Minibinder variants against a CARD domain-containing protein

The target is a CARD domain-containing protein from Cyprinodontoidei.

Target sequence: SEEILTQLLDGLEADGIFKRSEKEEILQKNPIRANKARDTIDAVMKKGQRACRLMIKRLHQIDPTLSNQLSLSSDSSDLG

Starting binder sequence: SNPFIKAMTRLEKIKYAEYFKKVIKAAGKLLKENKEAVENGAPPEKIMSDGNFVIVSAVYNQGKIVRQELKEELA

All structures and outcomes described here are model predictions, and none comes from an experiment.

The first variant makes L30Y and A58Q in the starting design, which is the initial reference, and is a much poorer predicted binder. In the reference, Leu30 on binder helix 2 rests against target Gln69 and Leu70, and Ala58 on helix 3 against target Ala37 and Ile41. The variant cannot be placed reliably on the target. Both new side chains are larger and more polar, so either could disturb a close nonpolar fit.

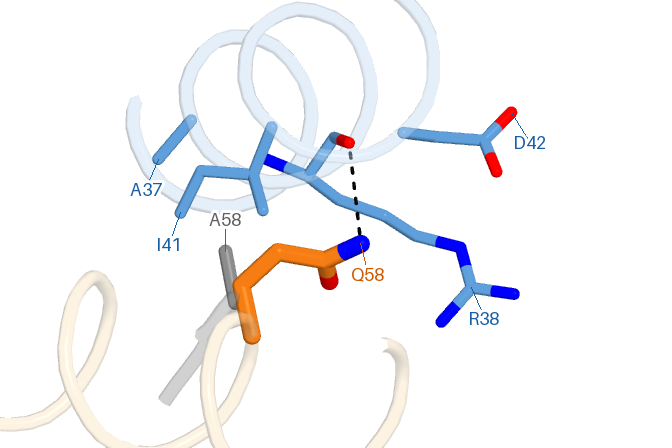
A58Q beside target Ala37, Arg38, Ile41 and Asp42, with the old side chain in gray, the new one in orange and target residues in blue. These views use one predicted model apiece and draw its polar contacts as dashes; the text counts only contacts that most of the models share.

G51E, on helix 3, lowers predicted affinity. Binder Gly51 only grazes target Ile4 and Arg33. The glutamate reaches Ile4 and hydrogen bonds to the target backbone at Ile4 and Leu5, but it also lies against the negatively charged target Glu3. Elsewhere, binder Gln62 loses its hydrogen bond to target Asp42. That loss and the charge repulsion may outweigh the new bonds.

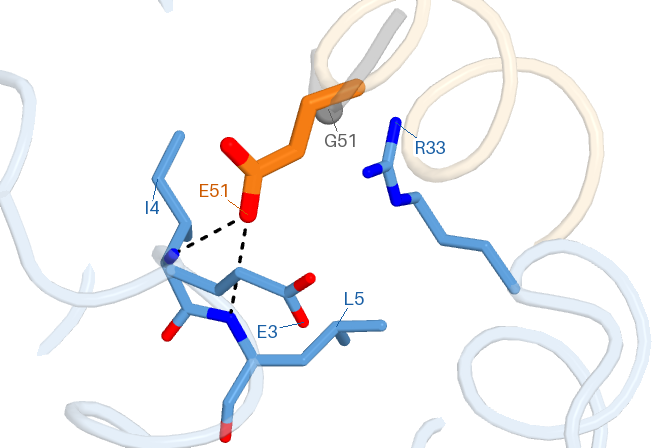
G51E with target Glu3, Ile4, Leu5 and Arg33.

With E12Y and A27M, both on helix 2, predicted affinity is far lower. Binder Glu12 has no consistent partner on the target, and Ala27 only brushes target Leu70. No dependable bound structure emerges for the variant, and these sparse contacts do not explain so large a drop.

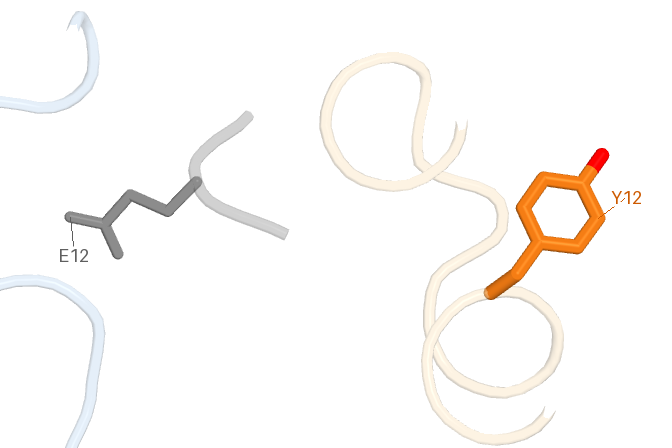
E12Y, overlaid on the reference pose, with no target residue near enough to draw.

Combining K15E, K22M and A58D gives a poorer predicted binder. Neither of the helix 2 lysines holds a contact with the target, whereas binder Ala58 sits on target Ala37 and Ile41. Burying an aspartate against these nonpolar side chains is a plausible cost, although the variant's placement is uncertain and the substitutions are not tested separately.

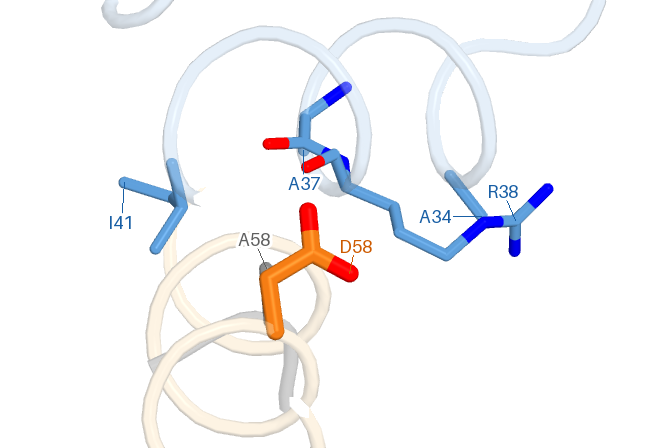
A58D, overlaid on the reference pose, with target Ala34, Ala37, Arg38 and Ile41.

Predicted affinity is lower with V59Y alone. Binder Val59, on helix 3, makes a hydrophobic contact with target Ile41, and with tyrosine there the binding geometry is unresolved. A large ring tipped with a hydroxyl probably fits badly in a space that suits valine.

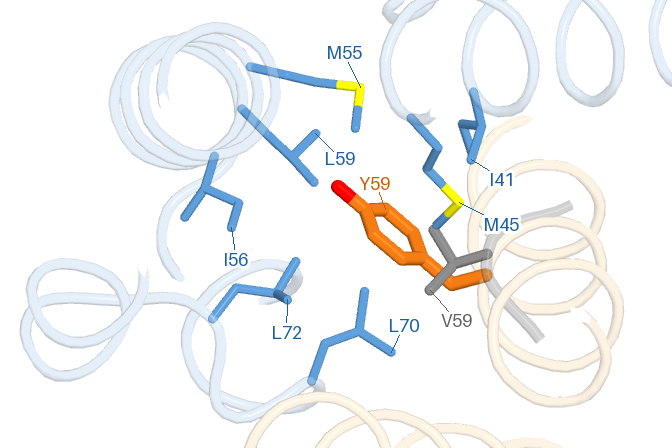
V59Y among target Ile41, Met45, Met55, Ile56, Leu59 and Leu70.

The variant carrying Y19I and L30K is a poorer predicted binder. On helix 2 of the reference, Tyr19 lies against target Ile56, and Leu30 against target Gln69 and Leu70. The variant has no trustworthy pose from which to read new contacts. Losing the broad ring at position 19 could matter, as could bringing a charge up to target Leu70.

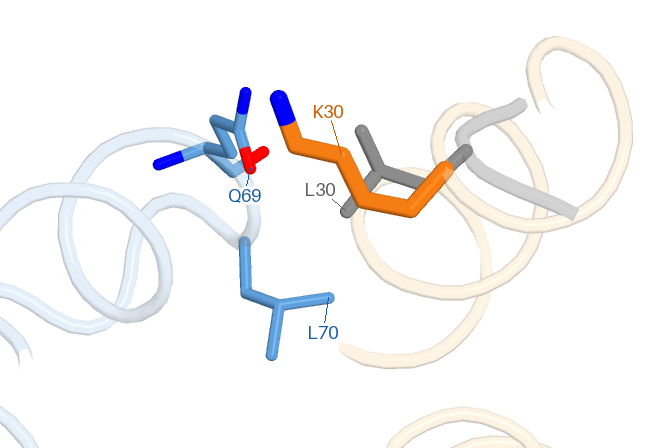
L30K, overlaid on the reference pose, with target Gln69 and Leu70.

Together, F4Q, V54W and V56I lower predicted affinity sharply. Binder Phe4, on helix 1, lies along target Lys46 and Lys47. On helix 3, Val54 meets target Arg33, Ala34 and Ala37, and Val56 meets target Leu70. The variant removes an aromatic contact and adds bulk at both valines, and it finds no well-defined position on the target. Crowding by the tryptophan is one possible cause.

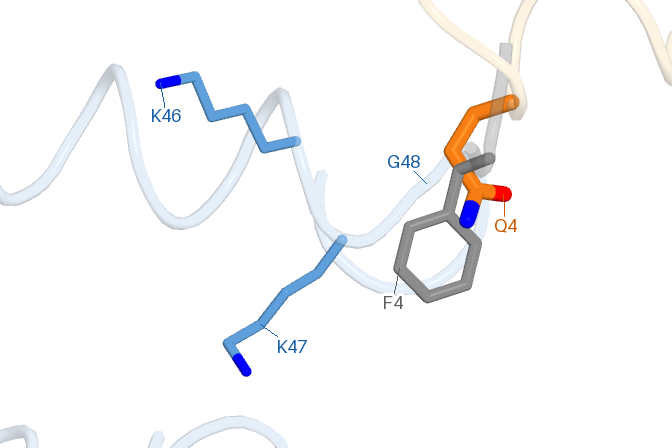
F4Q with target Lys46, Lys47 and Gly48.

Together, F4Y, K15E and V54D give a better predicted binder. Binder Tyr4 lies along target Lys46 and Lys47 as phenylalanine does, and Glu15, like the lysine it replaces, has no lasting target contact. Asp54 gives up the valine's contact with target Ala37, stays against Arg33 and Ala34, and forms a salt bridge with Arg33. Binder Asp50 now pairs with the same arginine. This charge pairing is the likeliest source of the gain, though no variant isolates it. All three substitutions carry forward in the new reference.

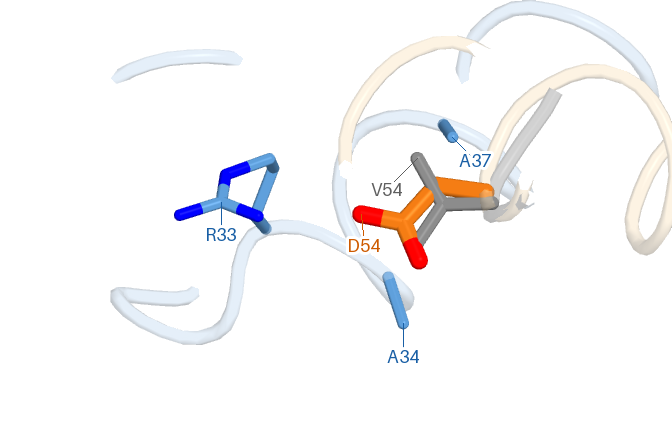
V54D with target Arg33, Ala34 and Ala37.

A58V makes a far poorer predicted binder than this reference. Binder Ala58 fits against target Ala37 and Ile41, while the valine variant cannot be positioned with confidence. Valine is also nonpolar, so the result points to size and shape: helix 3 seems to approach the target too closely here to admit a branched side chain. The earlier glutamine and aspartate results agree with that reading.

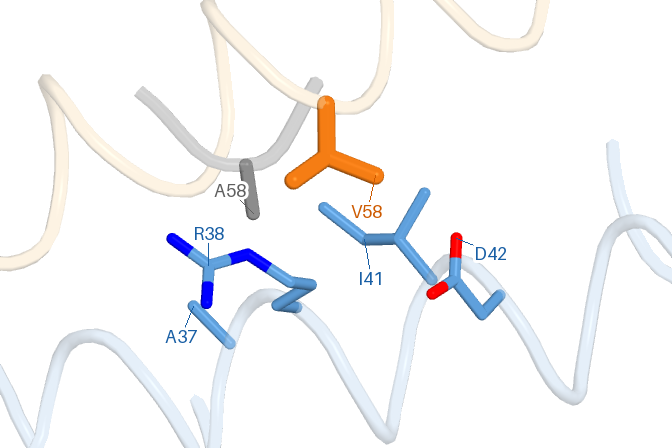
A58V with target Ala37, Arg38, Ile41 and Asp42.

Y16K, on helix 2, leaves predicted affinity about the same. Binder Tyr16 hydrogen bonds to the target backbone at Met45 and Gly48 and touches Gly48, Gln49 and Cys52. With lysine the binder shifts, and Lys16 bonds to the backbone of target Ser77 and Asp78 while resting on Asp78 and Leu79. Binder Tyr4 moves from target Lys46 and Lys47 to Gln49 and Cys52, binder Ile55 reaches target Leu66, and binder Asp50 loses its salt bridge. Gains and losses appear to cancel, and the reference keeps Tyr16.

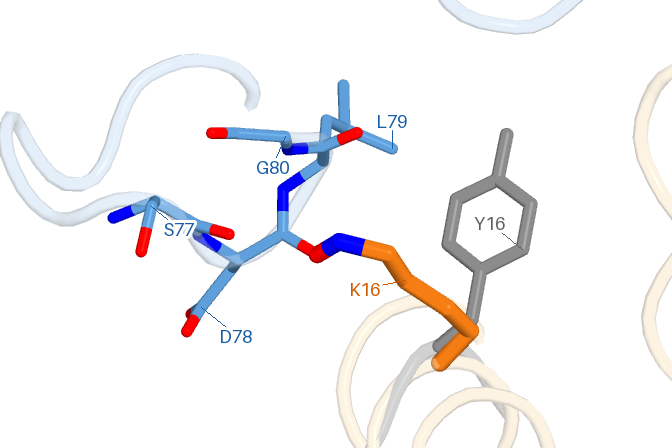
Y16K, with the reference binder overlaid on the variant's pose, near target Ser77, Asp78, Leu79 and Gly80.

Predicted affinity is higher with N52L, on helix 3. Binder Asn52 hydrogen bonds to target Asp63 and touches target Leu66. Leucine gives up the bond and keeps the Leu66 contact, while binder Tyr19 gains a contact with target Arg53 and binder Ile55 with target Leu5. A nonpolar partner for target Leu66, with the added packing elsewhere, seems to be worth more than a hydrogen bond that must compete with water. This variant becomes the reference.

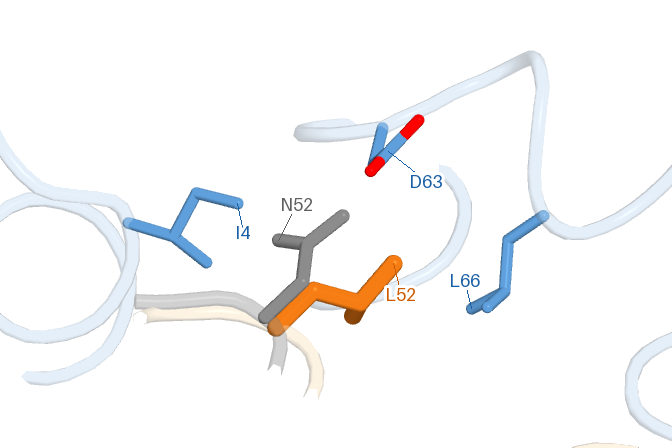
N52L with target Ile4, Asp63 and Leu66.

The adjacent helix 2 substitutions Y19F and F20L yield a better predicted binder. Binder Phe19 retains the tyrosine's contacts with target Gln49, Cys52 and Arg53 and adds Ser74, and Leu20 takes the phenylalanine's place on target Met45. Binder Tyr4 loses touch with target Gly48, and Asp54 no longer packs against target Arg33, though their salt bridge remains. Trimming these side chains may let helix 2 settle more comfortably, but their shares cannot be separated. Both enter the reference.

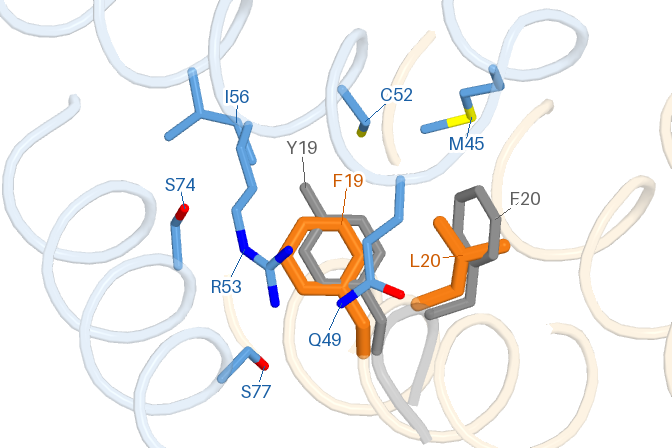
Y19F and F20L with target Met45, Gln49, Cys52, Arg53, Ile56 and Ser74.

With I55M and V59F on helix 3, predicted affinity is much lower. Binder Ile55 contacts target Ile4, Leu5 and Leu59; methionine keeps Leu59 and trades the others for Leu66. Binder Phe59 reaches beyond target Ile41 to Met45, Met55, Leu59 and Leu70. Meanwhile, binder Leu20 loses target Met45, and binder Gln62 loses target Arg38 and Ile41. The ring may win its contacts by displacing its neighbours, which would fit the V59Y result, but the methionine could also contribute.

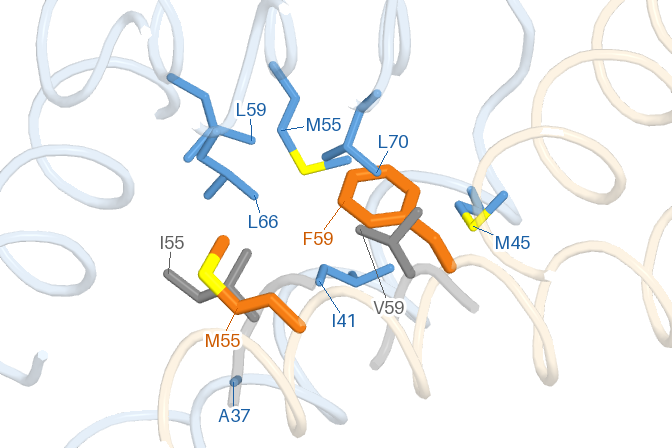
V59F and I55M among target Ile41, Met45, Met55, Leu59, Leu66 and Leu70.

A variant with A26K, L52D and D54K is a poorer predicted binder. Binder Ala26, on helix 2, touches target Gln69 and Leu70, whereas lysine runs along Leu70, Ser71 and Leu72 and bonds to the Ser71 backbone. Binder Asp52 still meets target Leu66 but brings a negative charge close to target Asp63. Binder Lys54 loses the salt bridge to target Arg33 and the contact with Ala34, and only skims Ala37. The mismatched charges on helix 3 probably outweigh the gains, which include a hydrogen bond from binder Tyr4 to target Lys47.

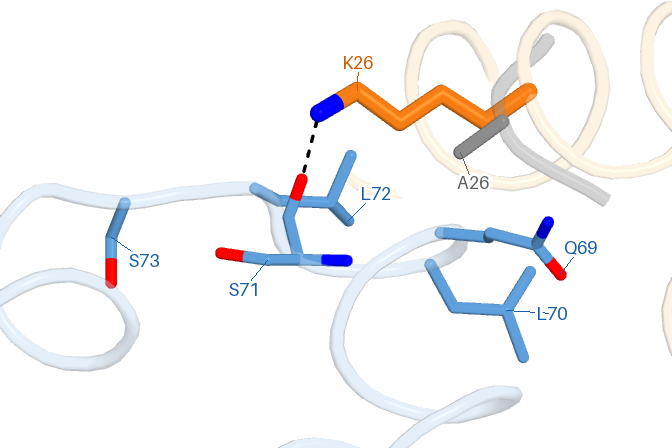
A26K with target Gln69, Leu70, Ser71, Leu72 and Ser73.

K22Q paired with L30N lowers predicted affinity greatly. Binder Lys22 hardly reaches target Ser73, while Leu30 sits against target Gln69 and Leu70. The variant's bound arrangement is uncertain, but the loss of leucine's hydrophobic contact is the more likely cause. Tyrosine and lysine at position 30 also accompany lower predicted affinity, though always alongside another substitution.

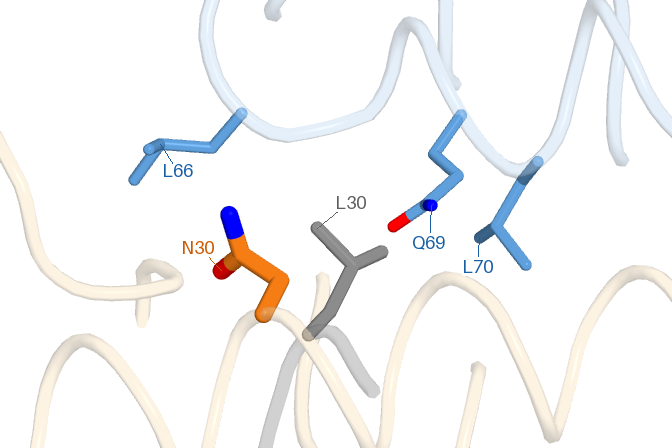
L30N, overlaid on the reference pose, with target Leu66, Gln69 and Leu70.

On its own, L20Y produces a much poorer predicted binder. The tyrosine keeps the leucine's contact with target Met45 and adds target Cys52, so the contacts alone do not account for the result. Extra bulk or a buried hydroxyl without a partner may be responsible, consistent with the earlier gain when leucine replaces phenylalanine alongside Y19F.

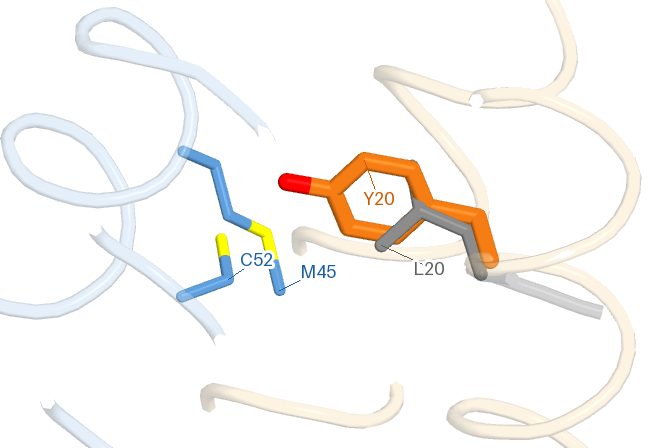
L20Y with target Met45 and Cys52.

Predicted affinity is far lower with A26M and A58K. In the reference, binder Ala26 lies against target Gln69 and Leu70, and Ala58 against target Ile41. Both become long side chains, and the variant has no reliable placement. Since even valine is poorly tolerated at position 58, the lysine is the stronger suspect, though an effect of the methionine cannot be excluded.

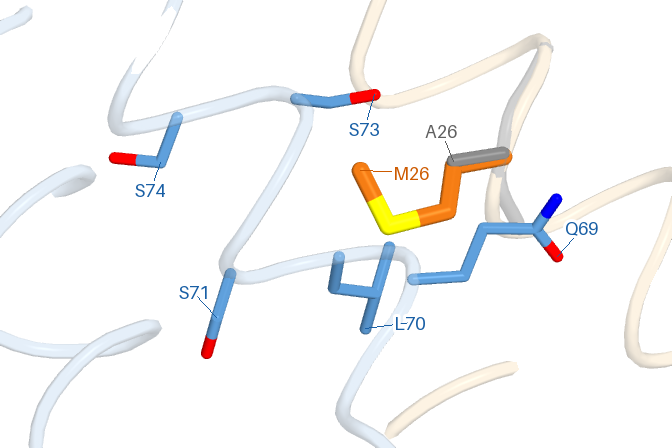
A26M, overlaid on the reference pose, with target Gln69, Leu70, Ser71, Ser73 and Ser74.

The G63R variant is a much poorer predicted binder. Binder Gly63, on helix 3, makes only glancing contact with target Met45, and with arginine no convincing complex is predicted. The absence of a side chain may be what leaves room for Met45, in which case a long, charged residue would hold the two surfaces apart.

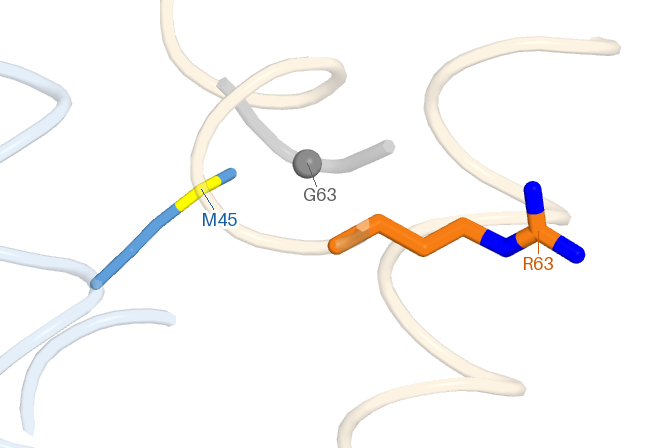
G63R with target Met45.

The best design overall is the reference established by Y19F and F20L. It carries F4Y, K15E, Y19F, F20L, N52L and V54D, is a far better predicted binder than the starting design, and has a confidently modelled interface.

Final binder sequence: SNPYIKAMTRLEKIEYAEFLKKVIKAAGKLLKENKEAVENGAPPEKIMSDGLFDIVSAVYNQGKIVRQELKEELA

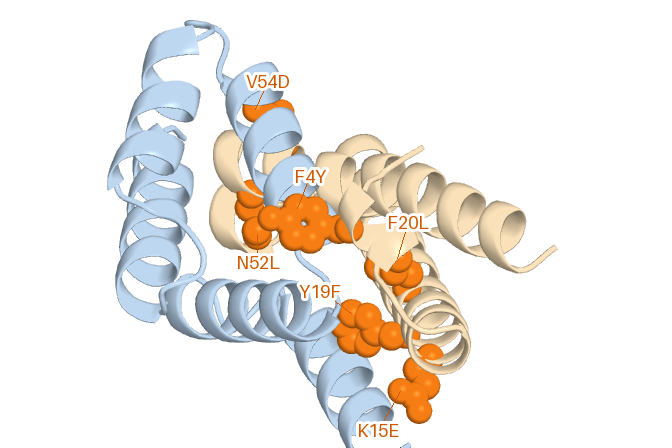
The whole final complex, with the target in pale blue, the binder in pale orange and the side chains that differ from the start as orange spheres.

Against this target, the predictions favor a closely fitted, mostly nonpolar face formed by binder helices 2 and 3. Around target Ile41 and Met45, they favor small or medium side chains on the binder: Ala58, Val59, Gly63 and Leu20. Enlarging any of these on its own lowers predicted affinity. Toward target Leu66 and Leu70, they favor leucine at binder position 52 and, on less direct evidence, at position 30, with binder Ala26 and Ile55 also retained.

Around that core, the favored design places aromatic residues at binder positions 4, 16 and 19, along the target surface from Lys46 to Arg53, although lysine at position 16 does about as well in a shifted pose. Its polar side-chain links are binder Asp54 with target Arg33 and binder Gln62 with target Asp42. The predictions argue against bulk in the tight core and suggest avoiding acidic residues beside target Glu3 or Asp63, a basic residue facing target Arg33, and polar replacements for binder Leu30. Fit and charge matching appear to count for more than simply reaching additional target residues.